# Side-chain swaps in an antibody Fv against a DUF1918 domain-containing protein

The antibody Fv covers a surface of its target, a DUF1918 domain-containing protein, made up of two strands, the turn between them, neighbouring loops and a short helix.

Target: MSFEEDDVVVLHDEHSDFDGEQGTVTQIVETMFGDANYTVSFEDGQETGVPEDNLEAADEAEDDESDADEE

Starting design: VH: EVQLVQSGAEVKKPGESLKISCKGSGYTFTNHDIGWVRQMPGKGLEWMGIIKPGSSEARYSPSFQGQVTISADKSITTAYLQWSSLKASDTAMYYCARESTANGQTNLHWGQGTLVTVSS VL: DIVMTQTPLSSPVTLGQPASISCRSSQSVVNSLGNIKLYWLQQRPGQPPRLLIYEASNRVSGVPDRFSGSGAGTDFTLKISRVEAEDVGVYYCMQSLGGNLTFGGGTKVEIK

In silico complex, binder last:
């Protein structure tokens, strides 16, 4: 599994209200076919059943480098 | 609505090749694996393996490794099950299936089945 | 591979009476996350299979509450509290530990 509980991640899902937002992994479930699915908690809600491919670790997200460039 | 629509029944001879299909609709095809299940006449269910359409990676049950090819074409949202040389023992009903894990609940969506008959 | 053993092979039942189907796995079907990877399927005559119960005891949405699943470890049970004509078919247990699925041999439920 690429992520664990309490990991901070960015969601990539064009059909989600939380697309592009940071959230925290709160639950991990193994699917029937052997994949990991995640519940991700955001400020205003959560997404369940999120596949691994729709998540990016927050330390790979762009914002920290963008803040450095402004300085 | 999620639907899996399989190709029609096939009547083949031993030694012939065959590729059957499972077309997915009503969902993002690359987000969900497609599994294949065999049911020989009058027998139970057997797991064959899956395709991960996003990565094109297939994974096989040990009993079917090297016996079939599982693949997908994401541009037409279709998964495939393929034999290079059919045997009479390949006579069976073949189902595709997709797991749904929404809102903490689990279901399976099934294709209608493809009957493959291999006879001399 | 995890071997799934179902009993009985055939369960003829009078309408309105209960049916009980047993499934035993050759090893634990609980994954490292604590999830019980045990499922029950129904296959009506001439139809594809249908998922009834996931993770041992949870009914799929739309499955009547006369169906219930129970068990832990290696021993699992599917119960139908009052068999109806539409319940005729073959029932399979299935485990999915690590995505390497195996099925029980099936139990035929029929009206006598």
């Amino acid at each position: 599994m690429s992520f664990e509980e309490d990991d901070v991640v960015v969601l990539h899902d064009e059909h989600s209200d939380f697309d592009g937002e940071q959230g925290t992994v709160t639950q991990i479930v193994e699917t029937m076919f052997g994949d990991a699915n995640y519940t991700v908690s955001f400020e205003d809600g959560q997404e369940t059943g999120v596949p691994e491919d729709n998540l990016e670790a927050a330390d790979e997200a762009e914002d920290d480098e963008s803040d450095a460039d402004e300085e | 609505e999620v639907q899996l629509v399989q190709s029609g029944a096939e009547v083949k001879k031993p030694g012939e090749s065959l590729k059957i299909s499972c077309k997915g609709s009503g969902y993002t095809f690359t987000n969900h694996d497609i599994g294949w299940v065999r049911q020989m006449p009058g027998k139970g269910l057997e797991w064959m393996g899956i395709i991960k359409p996003g990565s094109s990676e297939a994974r096989y049950s040990p009993s079917f490794q090297g016996q079939v090819t599982i693949s997908a074409d994401k541009s037409i949202t279709t998964a495939y099950l393929q034999w290079s040389s059919l045997k009479a023992s390949d006579t069976a009903m073949y189902y595709c299936a997709r797991e749904s894990t929404a809102n903490g609940q689990t279901n399976l969506h099934w294709g209608q089945g493809t009957l493959v008959t291999v006879s001399s | 591979d995890i071997v799934m053993t179902q009993t009985p092979l055939s369960s003829p039942v009078t309408l309105g009476q209960p049916a009980s189907i047993s499934c035993r796995s050759s090893q634990s079907v609980v994954n490292s996350l604590g999830n019980i990877k045990l499922y029950w399927l129904q296959q009506r005559p001439g139809q594809p299979p249908r998922l009834l119960i996931y993770e041992a005891s949870n009914r799929v949405s739309g499955v009547p509450d006369r169906f219930s699943g129970s068990g832990a470890g290696t021993d699992f049970t599917l119960k139908i509290s009052r068999v109806e004509a539409e319940d005729v078919g073959v029932y399979y247990c299935m485990q999915s530990l690590g995505g390497n699925l195996t099925f029980g041999g099936g139990t035929k439920v029929e009206i006598k």

Numbering is sequential along each chain. Every structure here, and every gain, loss or lack of change, is a computational estimate rather than a measurement.

Initially, both chains enclose target Met32 and Phe33 in the turn, while target Glu30 and Asp35 make polar contacts on either side. Each trial modifies the reference, the best design so far.

## 1. Heavy-chain T28I+T101L, light-chain K37R

These swaps are predicted to improve binding and are carried forward. Light-chain Arg37 keeps the lysine's hydrogen bond to the target Glu30 backbone, adds one to the Thr31 backbone, and forms a salt bridge with Glu30. Heavy-chain Ile28 rests against target His15, which threonine only grazed. Heavy-chain Leu101 trades a hydrogen bond to target Asn37 for contact with Thr31. No swap can be credited alone.

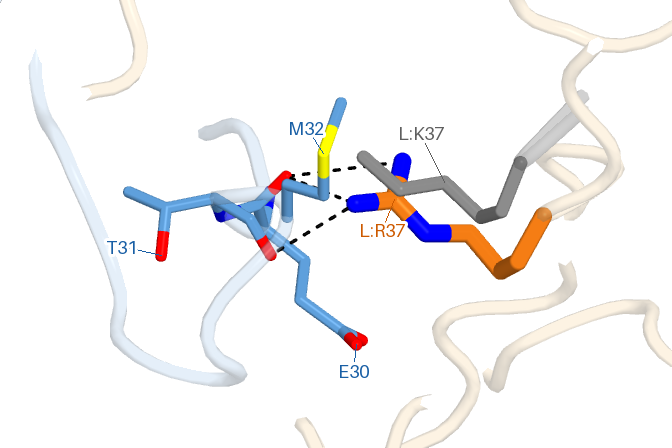
Light-chain K37R, with the old side chain gray, the new one orange, and target Glu30, Thr31 and Met32 blue. The close-ups each come from a single predicted structure, whose polar contacts are dashed; a bond that most other predictions lack is treated as absent in the text.

## 2. Heavy-chain D33K+G54R+S55K

Predicted affinity is higher, and this variant becomes the reference. Heavy-chain Asp33 sat near the like charge of target Asp35; lysine removes that pairing and hydrogen-bonds to target Thr31 and the Gly34 backbone. Where glycine had no stable partner, heavy-chain Arg54 forms a salt bridge with target Glu14 and a hydrogen bond with Asn54. Heavy-chain Lys55 lies against target Asp53. Positive charge probably suits this acidic surface, although light-chain Arg37 loses its salt bridge.

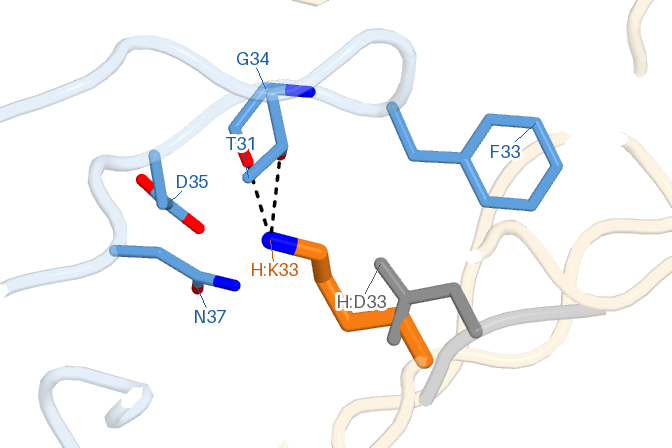
Heavy-chain D33K with target Thr31, Phe33, Gly34 and Asp35.

## 3. Heavy-chain N31Y+K33E+K55S

The combination is predicted to be deleterious. Heavy-chain Tyr31 gains contacts with target Asp13, but heavy-chain Glu33 loses the lysine's hydrogen bonds and returns a negative charge to the vicinity of target Asp35. Heavy-chain Ser55 scarcely reaches target Asp53. Repulsion may outweigh what the tyrosine adds.

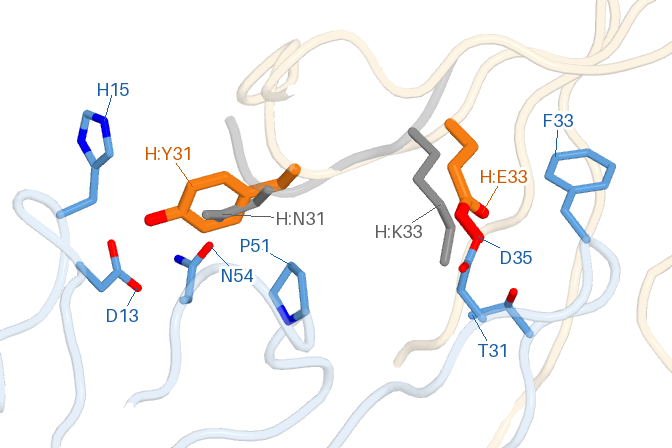
Heavy-chain K33E+N31Y with target Asp13, Phe33, Asp35, Pro51 and Asn54.

## 4. Heavy-chain K33T+A97Y

This pair is far inferior by the score. Heavy-chain Thr33 retains contact with target Phe33 but lacks the lysine's hydrogen bonds. Heavy-chain Tyr97 now meets the same phenylalanine while heavy-chain Trp47 loses it, suggesting that the added bulk rearranges the pocket.

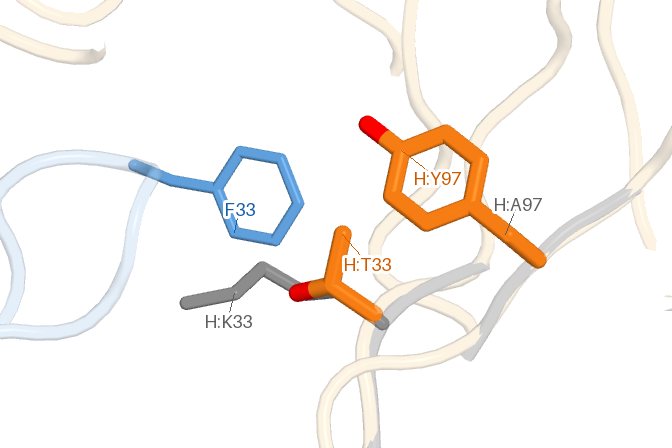
Heavy-chain K33T+A97Y with target Phe33, the old binder overlaid on the new pose.

## 5. Heavy-chain R54Y+A97V+E99Q

Predicted affinity is much lower. Heavy-chain Tyr54 gives up the arginine's links to target Glu14 and Asn54. Heavy-chain Gln99 keeps a hydrogen bond to the target Met32 backbone but loses those to Thr31 and the Phe33 backbone, perhaps because an amide offers fewer acceptors than a carboxylate. Heavy-chain Val97, like alanine, only brushes the target.

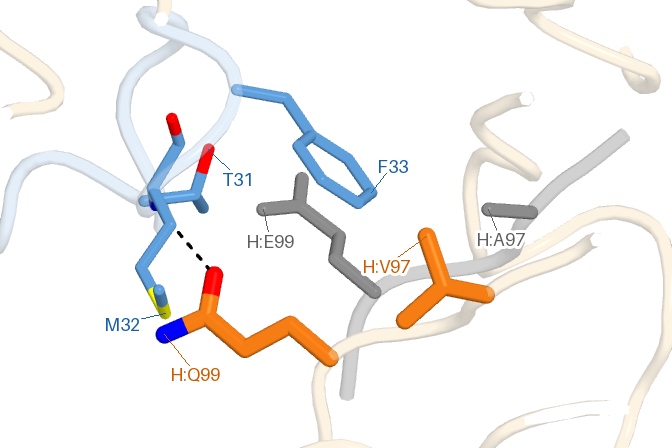
Heavy-chain E99Q+A97V with target Thr31, Met32 and Phe33.

## 6. Heavy-chain K55S, light-chain R37A

Together these swaps are predicted to diminish binding sharply. Heavy-chain Ser55 leaves target Asp53, light-chain Ala37 loses the hydrogen bonds to the backbone of target Glu30 and Thr31, and the binder shifts position. Shortening both basic side chains may loosen its hold on separate acidic patches.

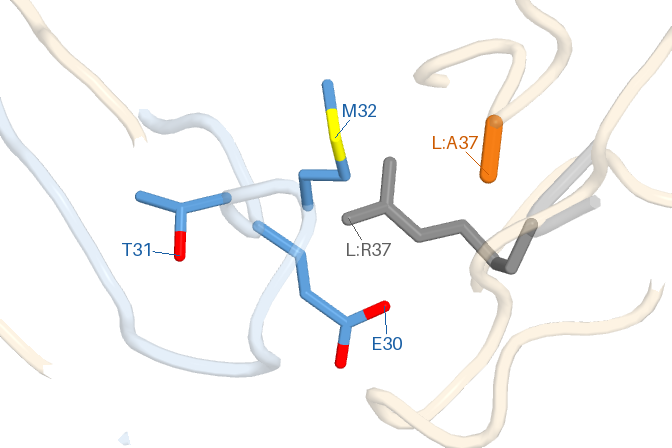
Light-chain R37A with target Glu30, Thr31 and Met32.

## 7. Heavy-chain I34G, light-chain N31E+R37L

The set is predicted to be neutral, and the reference stands. Light-chain Glu31 loses the asparagine's hydrogen bond to target Glu30, and light-chain Leu37 makes no lasting contact. Heavy-chain position 34 stays marginal, while heavy-chain Lys33 gains a hydrogen bond to the target Asp35 backbone. The contacts do not readily explain this tolerance.

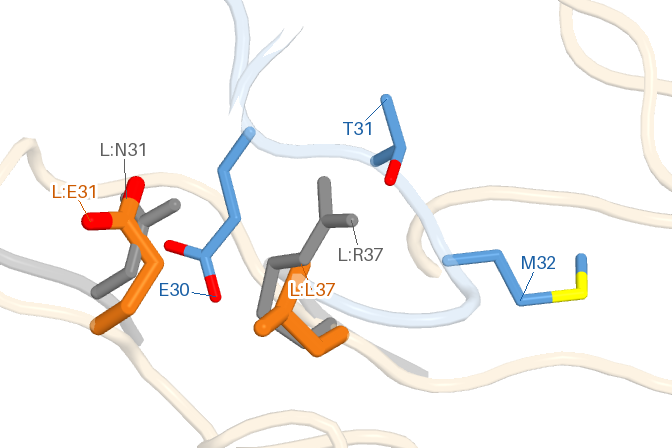
Light-chain R37L+N31E with target Glu30, Thr31 and Met32.

## 8. Heavy-chain K33D+R54G, light-chain R37M

This variant is inferior by the score. Heavy-chain Asp33 again faces target Asp35, and heavy-chain Gly54 forfeits the salt bridge to target Glu14. Light-chain Met37 touches target Glu30 without hydrogen bonding. Heavy-chain Lys55 gains a salt bridge with target Asp53, apparently too little to compensate.

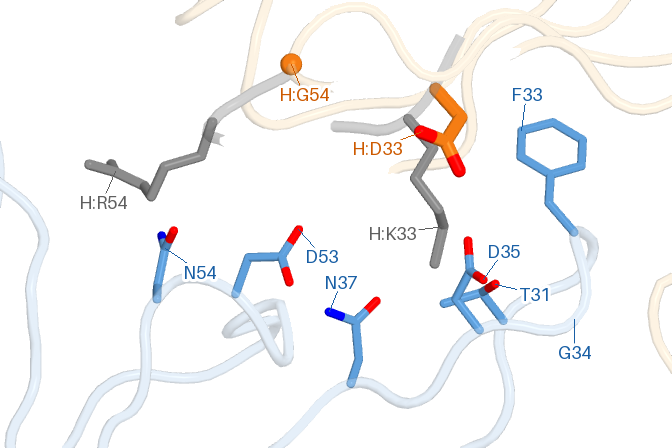
Heavy-chain K33D+R54G with target Thr31, Phe33, Asp35, Asp53 and Asn54.

## 9. Heavy-chain R54L+A97W+E99T

These swaps are predicted to impair binding severely. The complex cannot be modelled reliably, so the new contacts are unknown. Plausible causes are loss of the arginine's salt bridge, loss of the glutamate's hydrogen bonds to the target turn, and crowding by tryptophan near target Phe33.

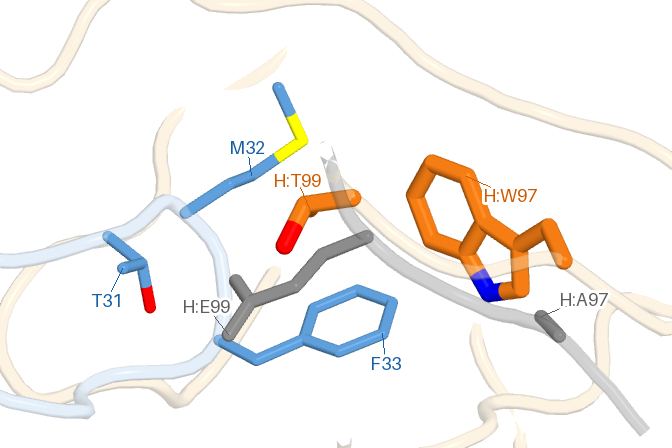
Heavy-chain E99T+A97W with target Thr31, Met32 and Phe33.

## 10. Heavy-chain R98K+E99R

Predicted affinity is far lower, and no dependable binding geometry emerges. In the reference, heavy-chain Arg98 hardly meets the target, whereas heavy-chain Glu99 hydrogen-bonds to the backbone of target Met32 and Phe33. An arginine side chain cannot accept those bonds, making the charge reversal the likelier cause.

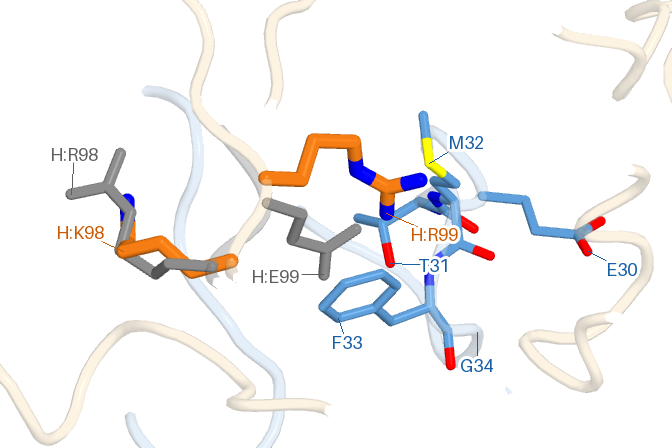
Heavy-chain E99R+R98K overlaid on the reference pose, with target Thr31, Met32 and Phe33.

## 11. Heavy-chain L108F, light-chain N31Q+S96A

The combination is predicted to be strongly deleterious, leaving the binder's placement uncertain. In the reference, heavy-chain Leu108 and light-chain Ser96 flank target Met32, and light-chain Asn31 hydrogen-bonds to target Glu30. Even chemically modest swaps may disturb this fit.

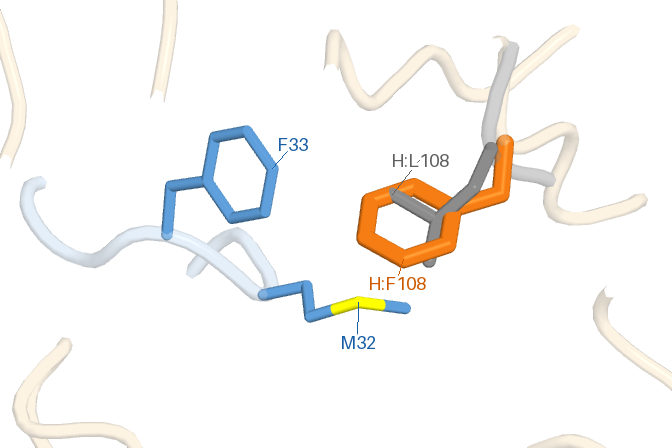
Heavy-chain L108F overlaid on the reference pose, with target Met32 and Phe33.

## 12. Heavy-chain G35E+R59G

By the score, this pair is greatly inferior, and it yields no trustworthy model. Removing heavy-chain Arg59 eliminates a salt bridge with target Asp35 and a hydrogen bond to the Phe33 backbone. Heavy-chain Glu35 may also force a charge beside that target residue's nonpolar ring.

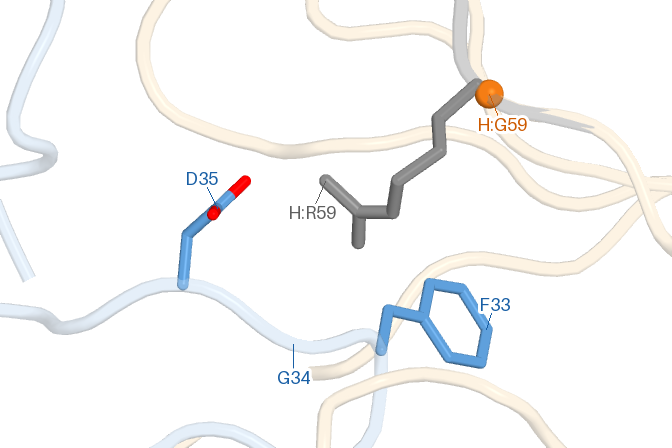
Heavy-chain R59G overlaid on the reference pose, with target Phe33, Gly34 and Asp35.

## 13. Heavy-chain N31P+K52T, light-chain N31F

These swaps are predicted to diminish binding greatly. Heavy-chain Thr52 loses the lysine's salt bridges to target Asp35 and Asp53, and heavy-chain Pro31 loses a hydrogen bond to target Asn54. Light-chain Phe31 replaces a hydrogen bond with packing against target Val29 and Glu30. Heavy-chain Lys33 and Lys55 take over the two aspartates, which seems insufficient.

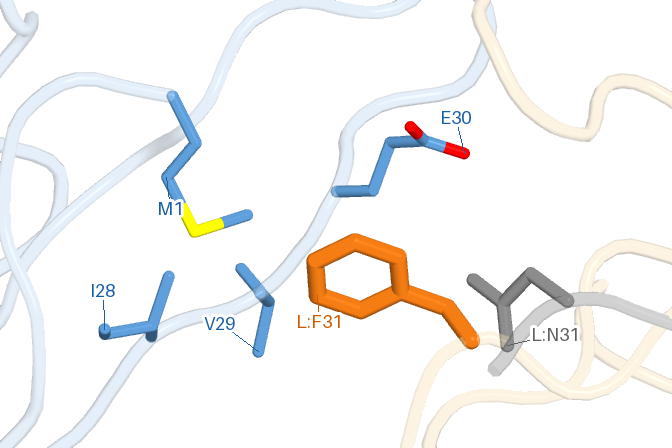
Light-chain N31F with target Met1, Ile28, Val29 and Glu30.

## 14. Heavy-chain K55I, light-chain N31Y+G99S

Predicted affinity is much lower, with the pose too uncertain to assign contacts. The swaps remove a positive charge beside target Asp53, put a bulky ring where asparagine bonded to target Glu30, and add a side chain close to the target turn. Any of these could contribute.

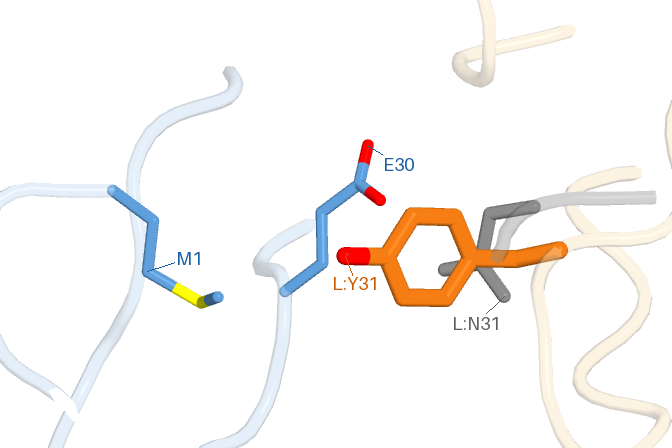
Light-chain N31Y overlaid on the reference pose, with target Met1 and Glu30.

## 15. Heavy-chain S56G, light-chain A56V

This pair is predicted to be beneficial and is kept. Neither position contacts the target consistently, before or after. Light-chain Leu33 gains contact with target Val29, but the contacts otherwise leave the improvement unexplained.

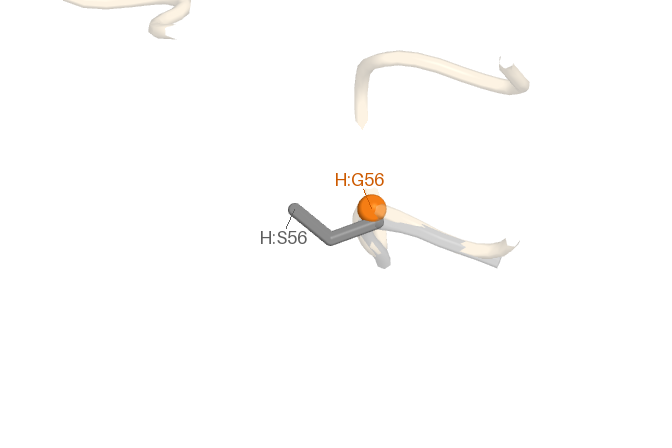
Heavy-chain S56G, with no target residue near enough to be drawn.

## The resulting design and the target's preferences

The best design comes from trial 15 and combines heavy-chain T28I+D33K+G54R+S55K+S56G+T101L with light-chain K37R+A56V. It is far superior to the start by the score, and its interface is predicted with moderate confidence.

Final design: VH: EVQLVQSGAEVKKPGESLKISCKGSGYIFTNHKIGWVRQMPGKGLEWMGIIKPRKGEARYSPSFQGQVTISADKSITTAYLQWSSLKASDTAMYYCARESLANGQTNLHWGQGTLVTVSS VL: DIVMTQTPLSSPVTLGQPASISCRSSQSVVNSLGNIRLYWLQQRPGQPPRLLIYEVSNRVSGVPDRFSGSGAGTDFTLKISRVEAEDVGVYYCMQSLGGNLTFGGGTKVEIK

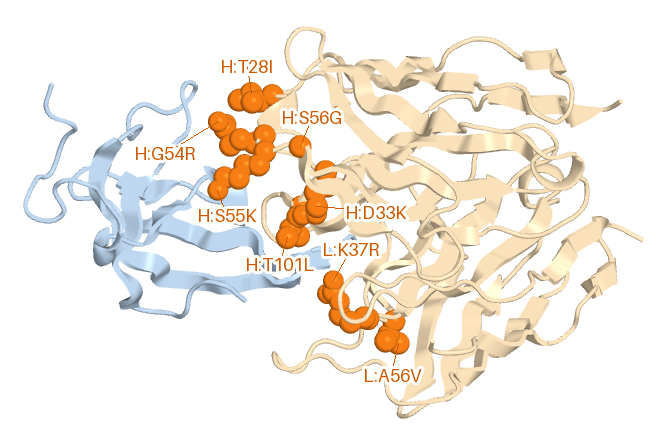
The final complex, with the target pale blue, the binder pale orange, and side chains that differ from the start as orange spheres.

Because every trial combines swaps, preferences at single positions are inferences. The predictions favor a close-fitting, largely nonpolar pocket for target Met32 and Phe33, lined by heavy-chain Trp47, Ile50 and Leu108 and light-chain Tyr39, Met94, Ser96 and Leu101, with heavy-chain Glu99 accepting hydrogen bonds from the turn.

Around the pocket they favor long basic side chains: heavy-chain Lys33, Lys52 and Arg59 near target Asp35, and heavy-chain Arg54 and Lys55 toward target Asp13, Glu14 and Asp53. Light-chain Asn31 and Arg37 suit target Glu30, although one combination replaces both without predicted cost.

The predictions disfavor combinations that put an acid at heavy-chain position 33, strip the heavy-chain basic residues, replace heavy-chain Glu99, or add bulk at heavy-chain positions 35, 97 and 108 or an aromatic ring at light-chain position 31.